Researcher: The target is a ribonuclease H protein of the At1g65750 family from Cajanus cajan. Its site spans several strands, nearby loops and a helix.

Target sequence: MSSLFRTLWGPQERVARQEHHVTCLQASQGQVTVHVDGSALGSPGPAGYGGLCRDNFGRWLMGFYGDAGVGDNLKAELLAILHGMKLAWRANFRNILCVSDSLLAVNLVLGPLDVLHKYAPIIAHIKELLQQSWSVCVCHSLR

Starting 68-residue minibinder: MSEDRIFVFEGSDDDSPRVSIYPADSDEPIEVYENATVEFDEDEGKLTVRFEYEGKPITFIFRFPKRQ

In silico complex, binder last:
Amino acid sequence: MSSLFRTLWGPQERVARQEHHVTCLQASQGQVTVHVDGSALGSPGPAGYGGLCRDNFGRWLMGFYGDAGVGDNLKAELLAILHGMKLAWRANFRNILCVSDSLLAVNLVLGPLDVLHKYAPIIAHIKELLQQSWSVCVCHSLR
Amino acid sequence: MSEDRIFVFEGSDDDSPRVSIYPADSDEPIEVYENATVEFDEDEGKLTVRFEYEGKPITFIFRFPKRQ
Repeated sequence: MSSLFRTLWGPQERVARQEHHVTCLQASQGQVTVHVDGSALGSPGPAGYGGLCRDNFGRWLMGFYGDAGVGDNLKAELLAILHGMKLAWRANFRNILCVSDSLLAVNLVLGPLDVLHKYAPIIAHIKELLQQSWSVCVCHSLR
Repeated sequence: MSEDRIFVFEGSDDDSPRVSIYPADSDEPIEVYENATVEFDEDEGKLTVRFEYEGKPITFIFRFPKRQ
């Protein structure tokens, strides 16, 4: 497994941050894989998240990057899932496989919501997205 | 989480890829750049995006597992 944390995700950006209603990009594809990744330089430290959407032929469709502010790796991984799913929905992808290399993040997303969790608001938002009218799976993949 | 911006890179045809910048909590872009360049190396699992943001060159490098 050669999963690469890109520590460069944060230092070069001045922001975190156009969708021309991404709908027009994706009317014809099957399942879209959303590879997400997040990283922090410390616990806590500067953090960033990003991902890449690929069609079922392996062609890239979209990518994203955002600044997670100061946080830990888990925060960055959860934000990667959240924003990857939001991007996929906006792009009108309706059959999604979201792939994260964070087992903890995937377990928090798929398990029962602990409202006392430090990142409960982020986890709750992801769970709301899972309930939208689409076919979406969230799974773990080793680095 | 503070409001942060999300850079979104779109492209799959040979025209210049677009970079859209969104506030993290909004579906409306605040800036769009149409002069980005993208290199996708599927064999190495690497996507490189270059564009100019606020007069400065920006390079994003994404590494991911090869397609299964």

Modeller: The binder's first strand pairs with the target's backbone at Leu61, Gly63 and Tyr65, while hydrophobic side chains cover the target's Leu52 and Trp60. All structures and outcomes here are computed, not measured.

Researcher: Each step builds on the best design so far, the reference. What do F9P, G11R and F64Y do?

Modeller: They are expected to enhance affinity and become the reference. As the binder shifts, its Pro9 loses packing on target Trp60 and Phe64 but keeps the backbone bond to Gly63. Binder Arg11 lies against target Trp60 and hydrogen-bonds to its backbone, despite the positive Arg59 nearby, while binder Tyr64 reaches target His35. No single swap can take the credit.

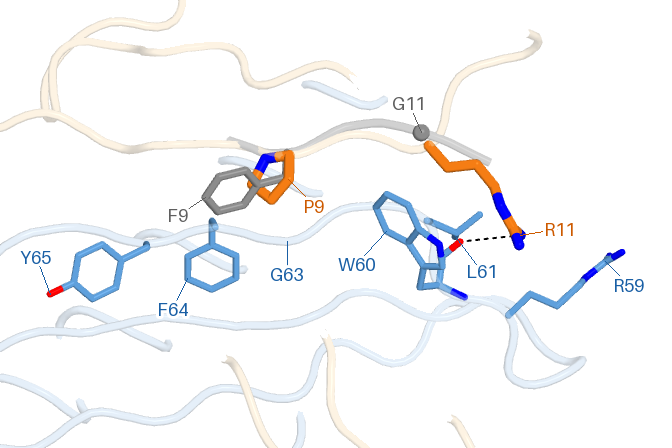
F9P and G11R, with old side chains gray, new ones orange, and target residues including Trp60 and Gly63 blue. The close-ups each come from a single predicted structure, whose polar contacts are dashed; a bond that most other predictions lack is treated as absent in the text.

Researcher: And R11E, F40M and F62W?

Modeller: That variant is predicted to bind far worse, with no reliable placement. Binder Arg11 and Phe40 normally touch target Trp60, and binder Phe62 lies over target Gly50 and Gly51, where tryptophan may be too bulky.

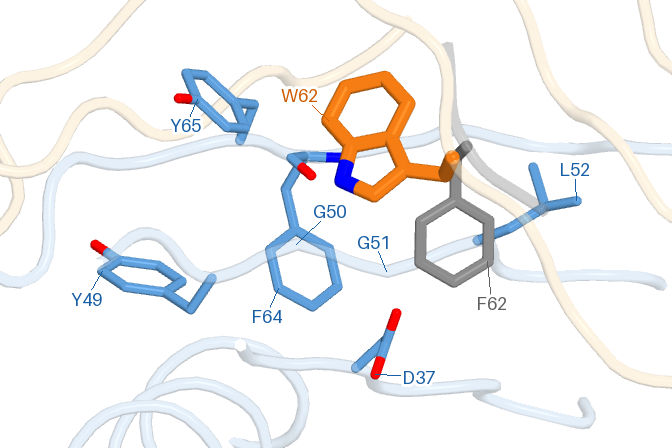
F62W overlaid on the reference pose, near target Gly50, Gly51 and Leu52.

Researcher: What about R5Y with F62V?

Modeller: It underperforms in silico. Binder position 5 only grazes the target either way. Valine keeps just target Gly51 from the phenyl ring's broad footprint, suggesting it underfills that space, and the shifted binder's Asp27 leaves target Arg90.

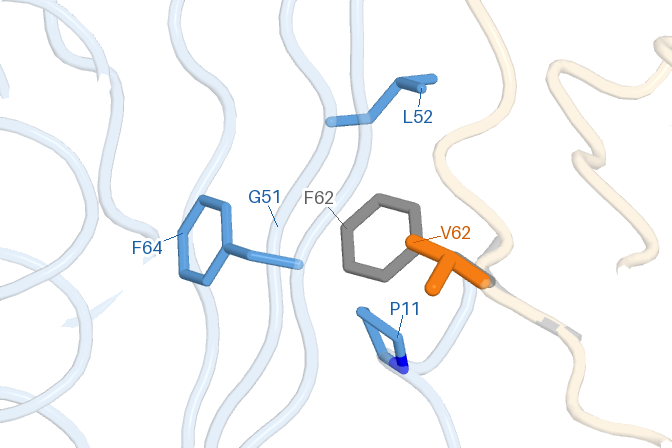
F62V near target Gly51 and Leu52, with the old binder overlaid on the new pose.

Researcher: Y22R and L47W?

Modeller: They come out far behind in the prediction, without a dependable pose. Replacing binder Tyr22 could put a positive charge against target Arg90, and enlarging binder Leu47 could crowd target Leu52 and Trp60.

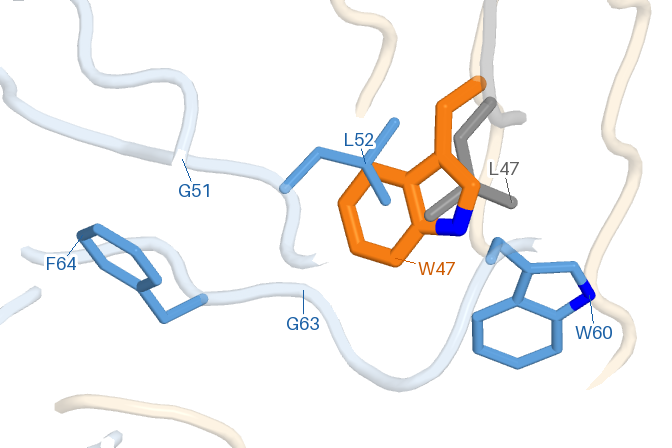
L47W overlaid on the reference pose, beside target Leu52 and Trp60.

Researcher: How do P9K, F60M and F62Y fare?

Modeller: They are expected to reduce affinity greatly, and the docking is uncertain. The original residues touch target Gly63, Tyr65 and the Gly50 region respectively, so a charge or hydroxyl may be landing in a poorly hydrated space.

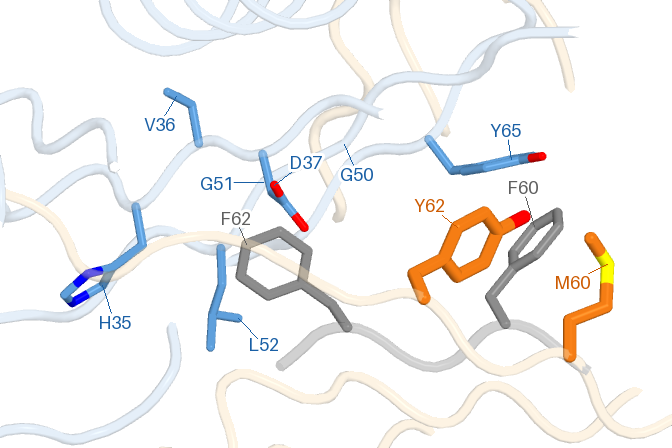
F62Y and F60M overlaid on the reference pose, near target Gly50 and Tyr65.

Researcher: P9L with R11F?

Modeller: Predicted binding is far weaker, and no clear complex emerges. Phenylalanine cannot make arginine's side-chain hydrogen bond to target Trp60, though leucine may also fit poorly beside target Gly63.

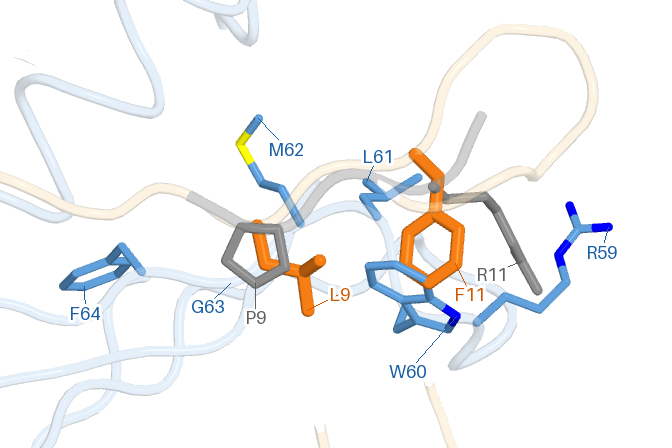
R11F and P9L overlaid on the reference pose, near target Trp60 and Gly63.

Researcher: What happens with F7Y and F62L?

Modeller: They come out level in the prediction, so the reference stays. Binder position 7 keeps its backbone bond to target Tyr65. Leucine packs only against target Gly63, but binder Tyr64 gains target Val36, Asp37 and Gly50, perhaps compensating.

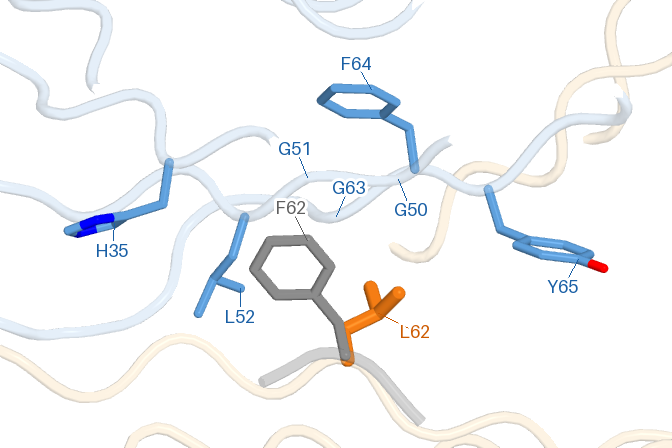
F62L among target Gly50, Leu52 and Gly63.

Researcher: And D27E with F62L?

Modeller: Predicted affinity is about unchanged, and neither swap is kept. Either acid rests against target Arg90. Leucine again meets target Gly63, while binder Tyr64 takes over contacts with target Asp37 and Gly51.

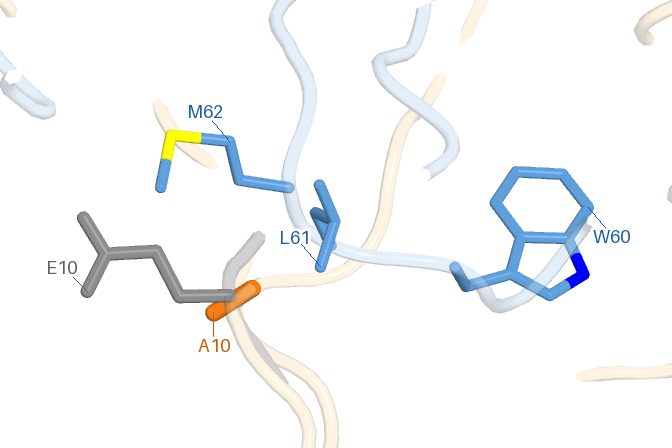
E10A beside target Trp60, Leu61 and Met62.

Researcher: V8F and R11D?

Modeller: The pair underperforms badly in silico, with no trustworthy pose. Binder Val8 sits against the target helix at Leu87, where a ring may not fit. Aspartate could complement target Arg59 but is probably too short to cover Trp60 as arginine does.

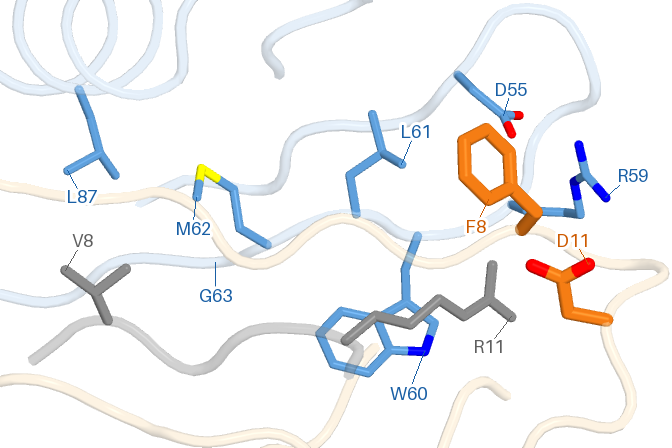
V8F and R11D overlaid on the reference pose, near target Leu87, Arg59 and Trp60.

Researcher: What of E10A, E42M and F60L?

Modeller: They are predicted to bind far more weakly, with no settled arrangement. In the reference, binder Glu10 touches target Met62 and binder Phe60 touches target Tyr65, so shortening them may cost packing. Binder Glu42 has little contact to lose.

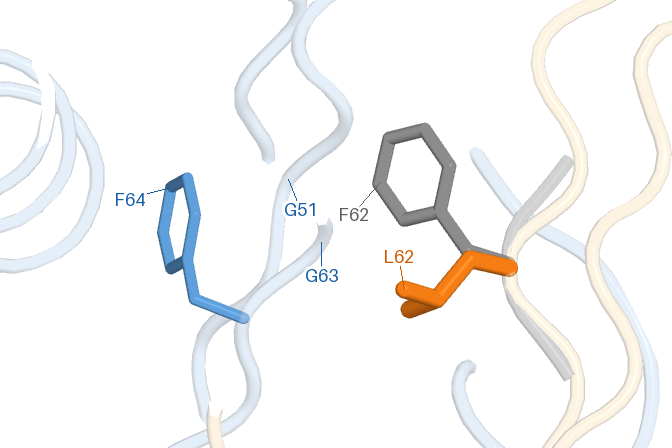
F62L near target Gly51 and Gly63, with the old binder overlaid on the new pose.

Researcher: P17A and E42K?

Modeller: This design outperforms in silico and becomes the reference. Binder Ala17 meets target Trp60, whereas proline has no steady contact. Binder Lys42 packs against target Gly58, which glutamate only brushes, and donates a hydrogen bond to the target's Phe57 backbone. Either swap could contribute.

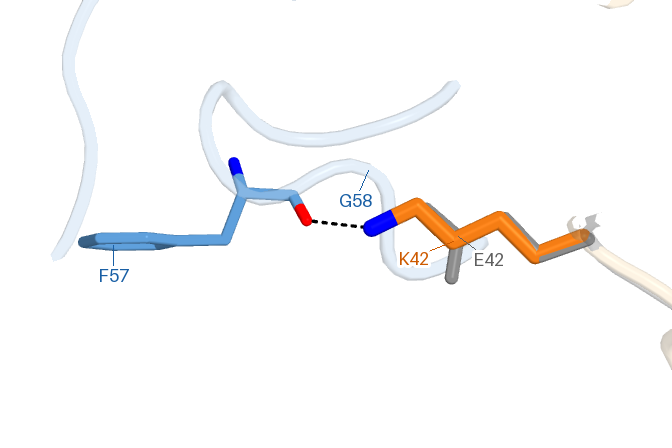
E42K near target Phe57 and Gly58, with the old binder overlaid on the new pose.

Researcher: What about F7T, V8Q and A17M?

Modeller: Expected affinity falls sharply, and the binder finds no convincing position. Glutamine would bring a polar group against target Leu87, and methionine may overfill alanine's place beside target Trp60.

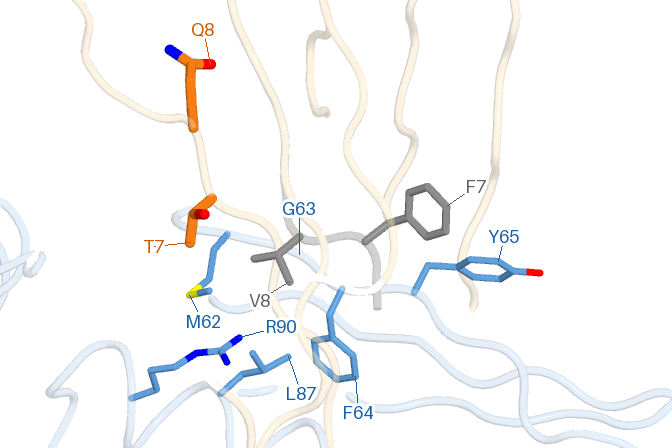
F7T and V8Q overlaid on the reference pose, near target Tyr65 and Leu87.

Researcher: F7W with R11E?

Modeller: It is predicted to bind far worse, with no reliable complex to inspect. Every variant with an acid at binder position 11 fares this way, hinting that arginine suits target Trp60 better, but other swaps always accompany it.

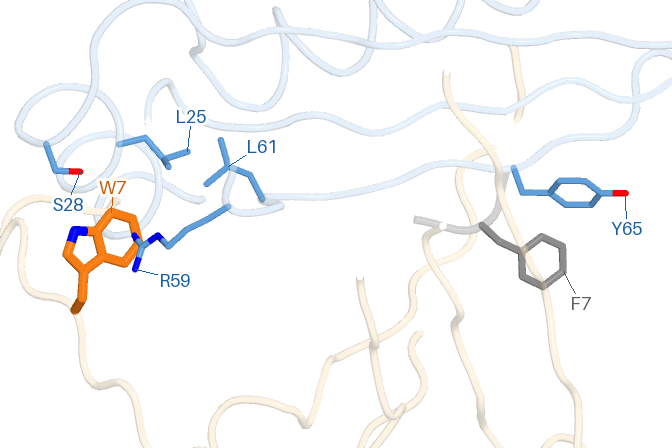
F7W overlaid on the reference pose, with target Leu25, Ser28 and Tyr65.

Researcher: And F7M with P9V?

Modeller: That design is predicted to bind more tightly and is the new reference. Both positions keep their backbone bonds, and binder Val9 adds packing on target Trp60. The pose shifts, costing some contacts but pairing binder Arg5 with the target's Asp67 backbone. Valine favors strands and has the backbone NH that proline lacks, which may help the pairing.

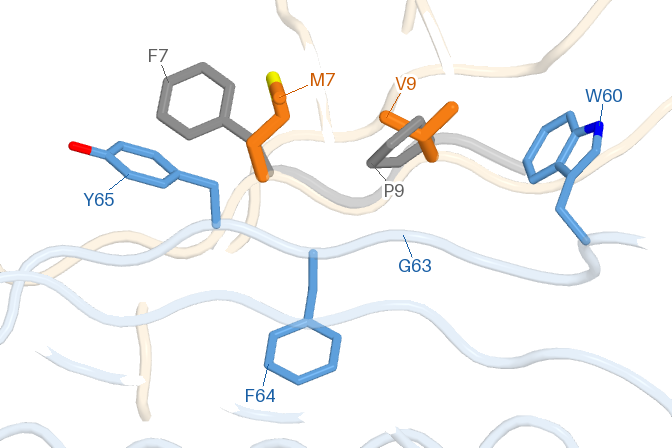
P9V and F7M beside target Trp60, Gly63 and Tyr65.

Researcher: R5L and K66P?

Modeller: The prediction is essentially a tie, so the reference holds. Binder Leu5 keeps the backbone pairing and touches target Leu4, while proline removes binder Lys66's salt bridge to target Asp37. Gains and losses may cancel.

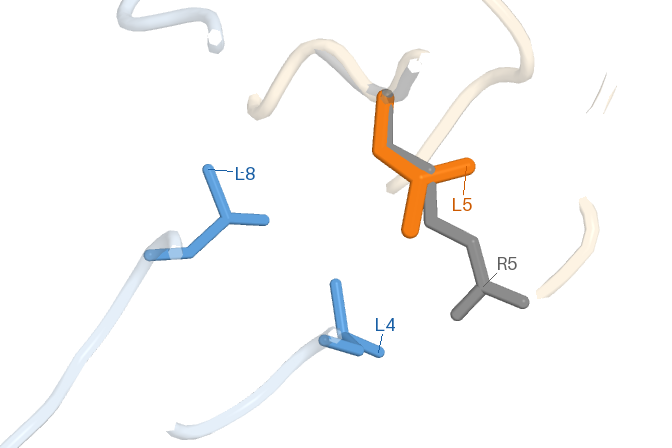
R5L near target Leu4 and Leu8, with the old binder overlaid on the new pose.

Researcher: What do V9P and S26G do?

Modeller: They come out behind in the prediction. Binder position 26 keeps its backbone bond to target Arg90, but proline gives up target Trp60, and binder Tyr64 loses its hydrogen bond to target Asp37. That points toward proline without isolating it.

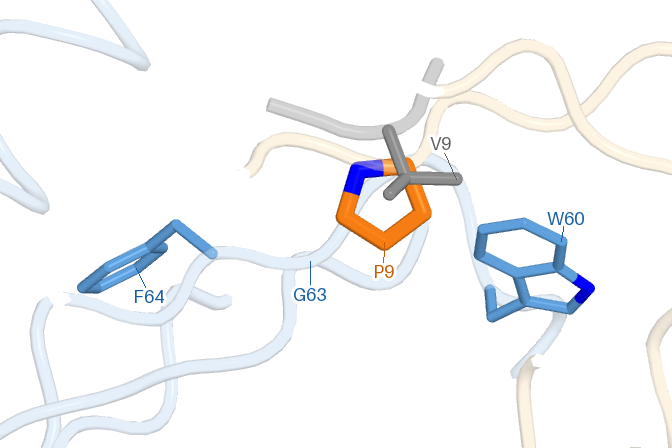
V9P beside target Trp60, Gly63 and Phe64.

Researcher: I6F and F60L?

Modeller: They are expected to reduce affinity substantially. Binder Ile6 nestles against target Tyr49 and His83, whereas phenylalanine makes only glancing contact, and the pairing with target Asp67 disappears. Leucine still touches target Tyr65, so the new ring is the likelier cause.

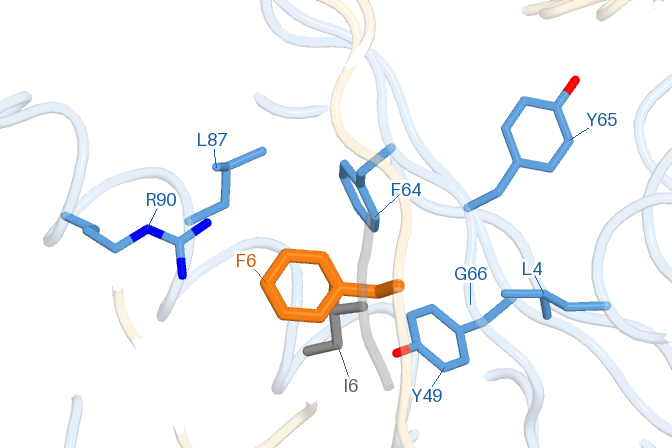
I6F near target Tyr49, Tyr65 and Arg90.

Researcher: And I6F with Y64F?

Modeller: This variant is predicted to bind far worse. Binder Phe6 touches target Tyr49 and Phe64 but misses His83. Without its hydroxyl, binder position 64 loses hydrogen bonds to target Asp37 and Gly50. Both changes may matter.

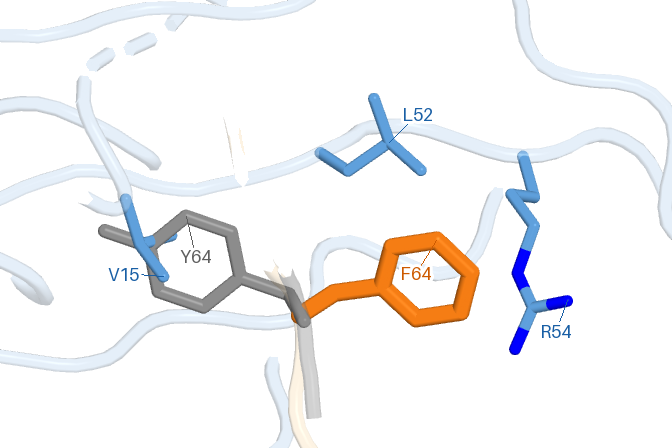
Y64F near target Leu52 and Arg54, with the old binder overlaid on the new pose.

Researcher: Which design is best overall?

Modeller: The one carrying F7M, F9V, G11R, P17A, E42K and F64Y, which is predicted to bind far better than the start, with a confidently modelled interface.

Final sequence: MSEDRIMVVERSDDDSARVSIYPADSDEPIEVYENATVEFDKDEGKLTVRFEYEGKPITFIFRYPKRQ

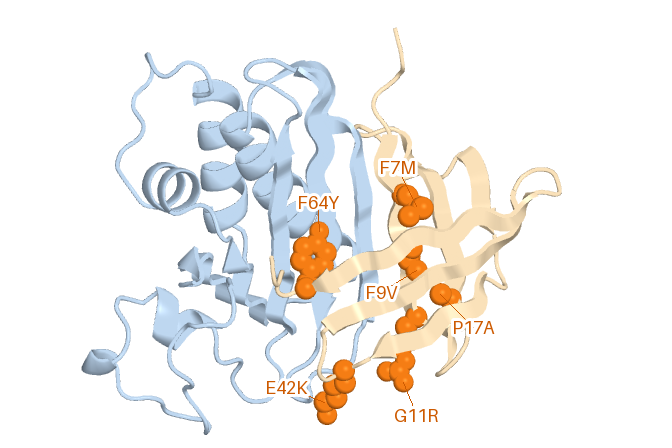
The final complex, with the target pale blue, the binder pale orange and side chains changed from the start as orange spheres.

Researcher: So what does this target want from a binder?

Modeller: The predictions favor a strand whose positions 5, 7, 9 and 11 pair with the target's backbone at Asp67, Tyr65, Gly63 and Leu61. Branched aliphatic side chains at binder positions 6 and 8 suit the target helix. Target Trp60 is surrounded by binder Val9, Arg11, Ala17, Val38, Phe40 and Leu47. Hydrogen-bond donors complete the interface, with binder Lys42 reaching target Phe57's backbone and binder Tyr64 reaching target Asp37 and Gly50. Binder position 62 accepts phenylalanine or leucine.

The predictions disfavor designs with aromatic rings at binder positions 6 or 8, acids at 11, tryptophan at 47, replacements for Phe60, or valine, tyrosine or tryptophan at 62. Those swaps all come in combinations, so each warning is an inference.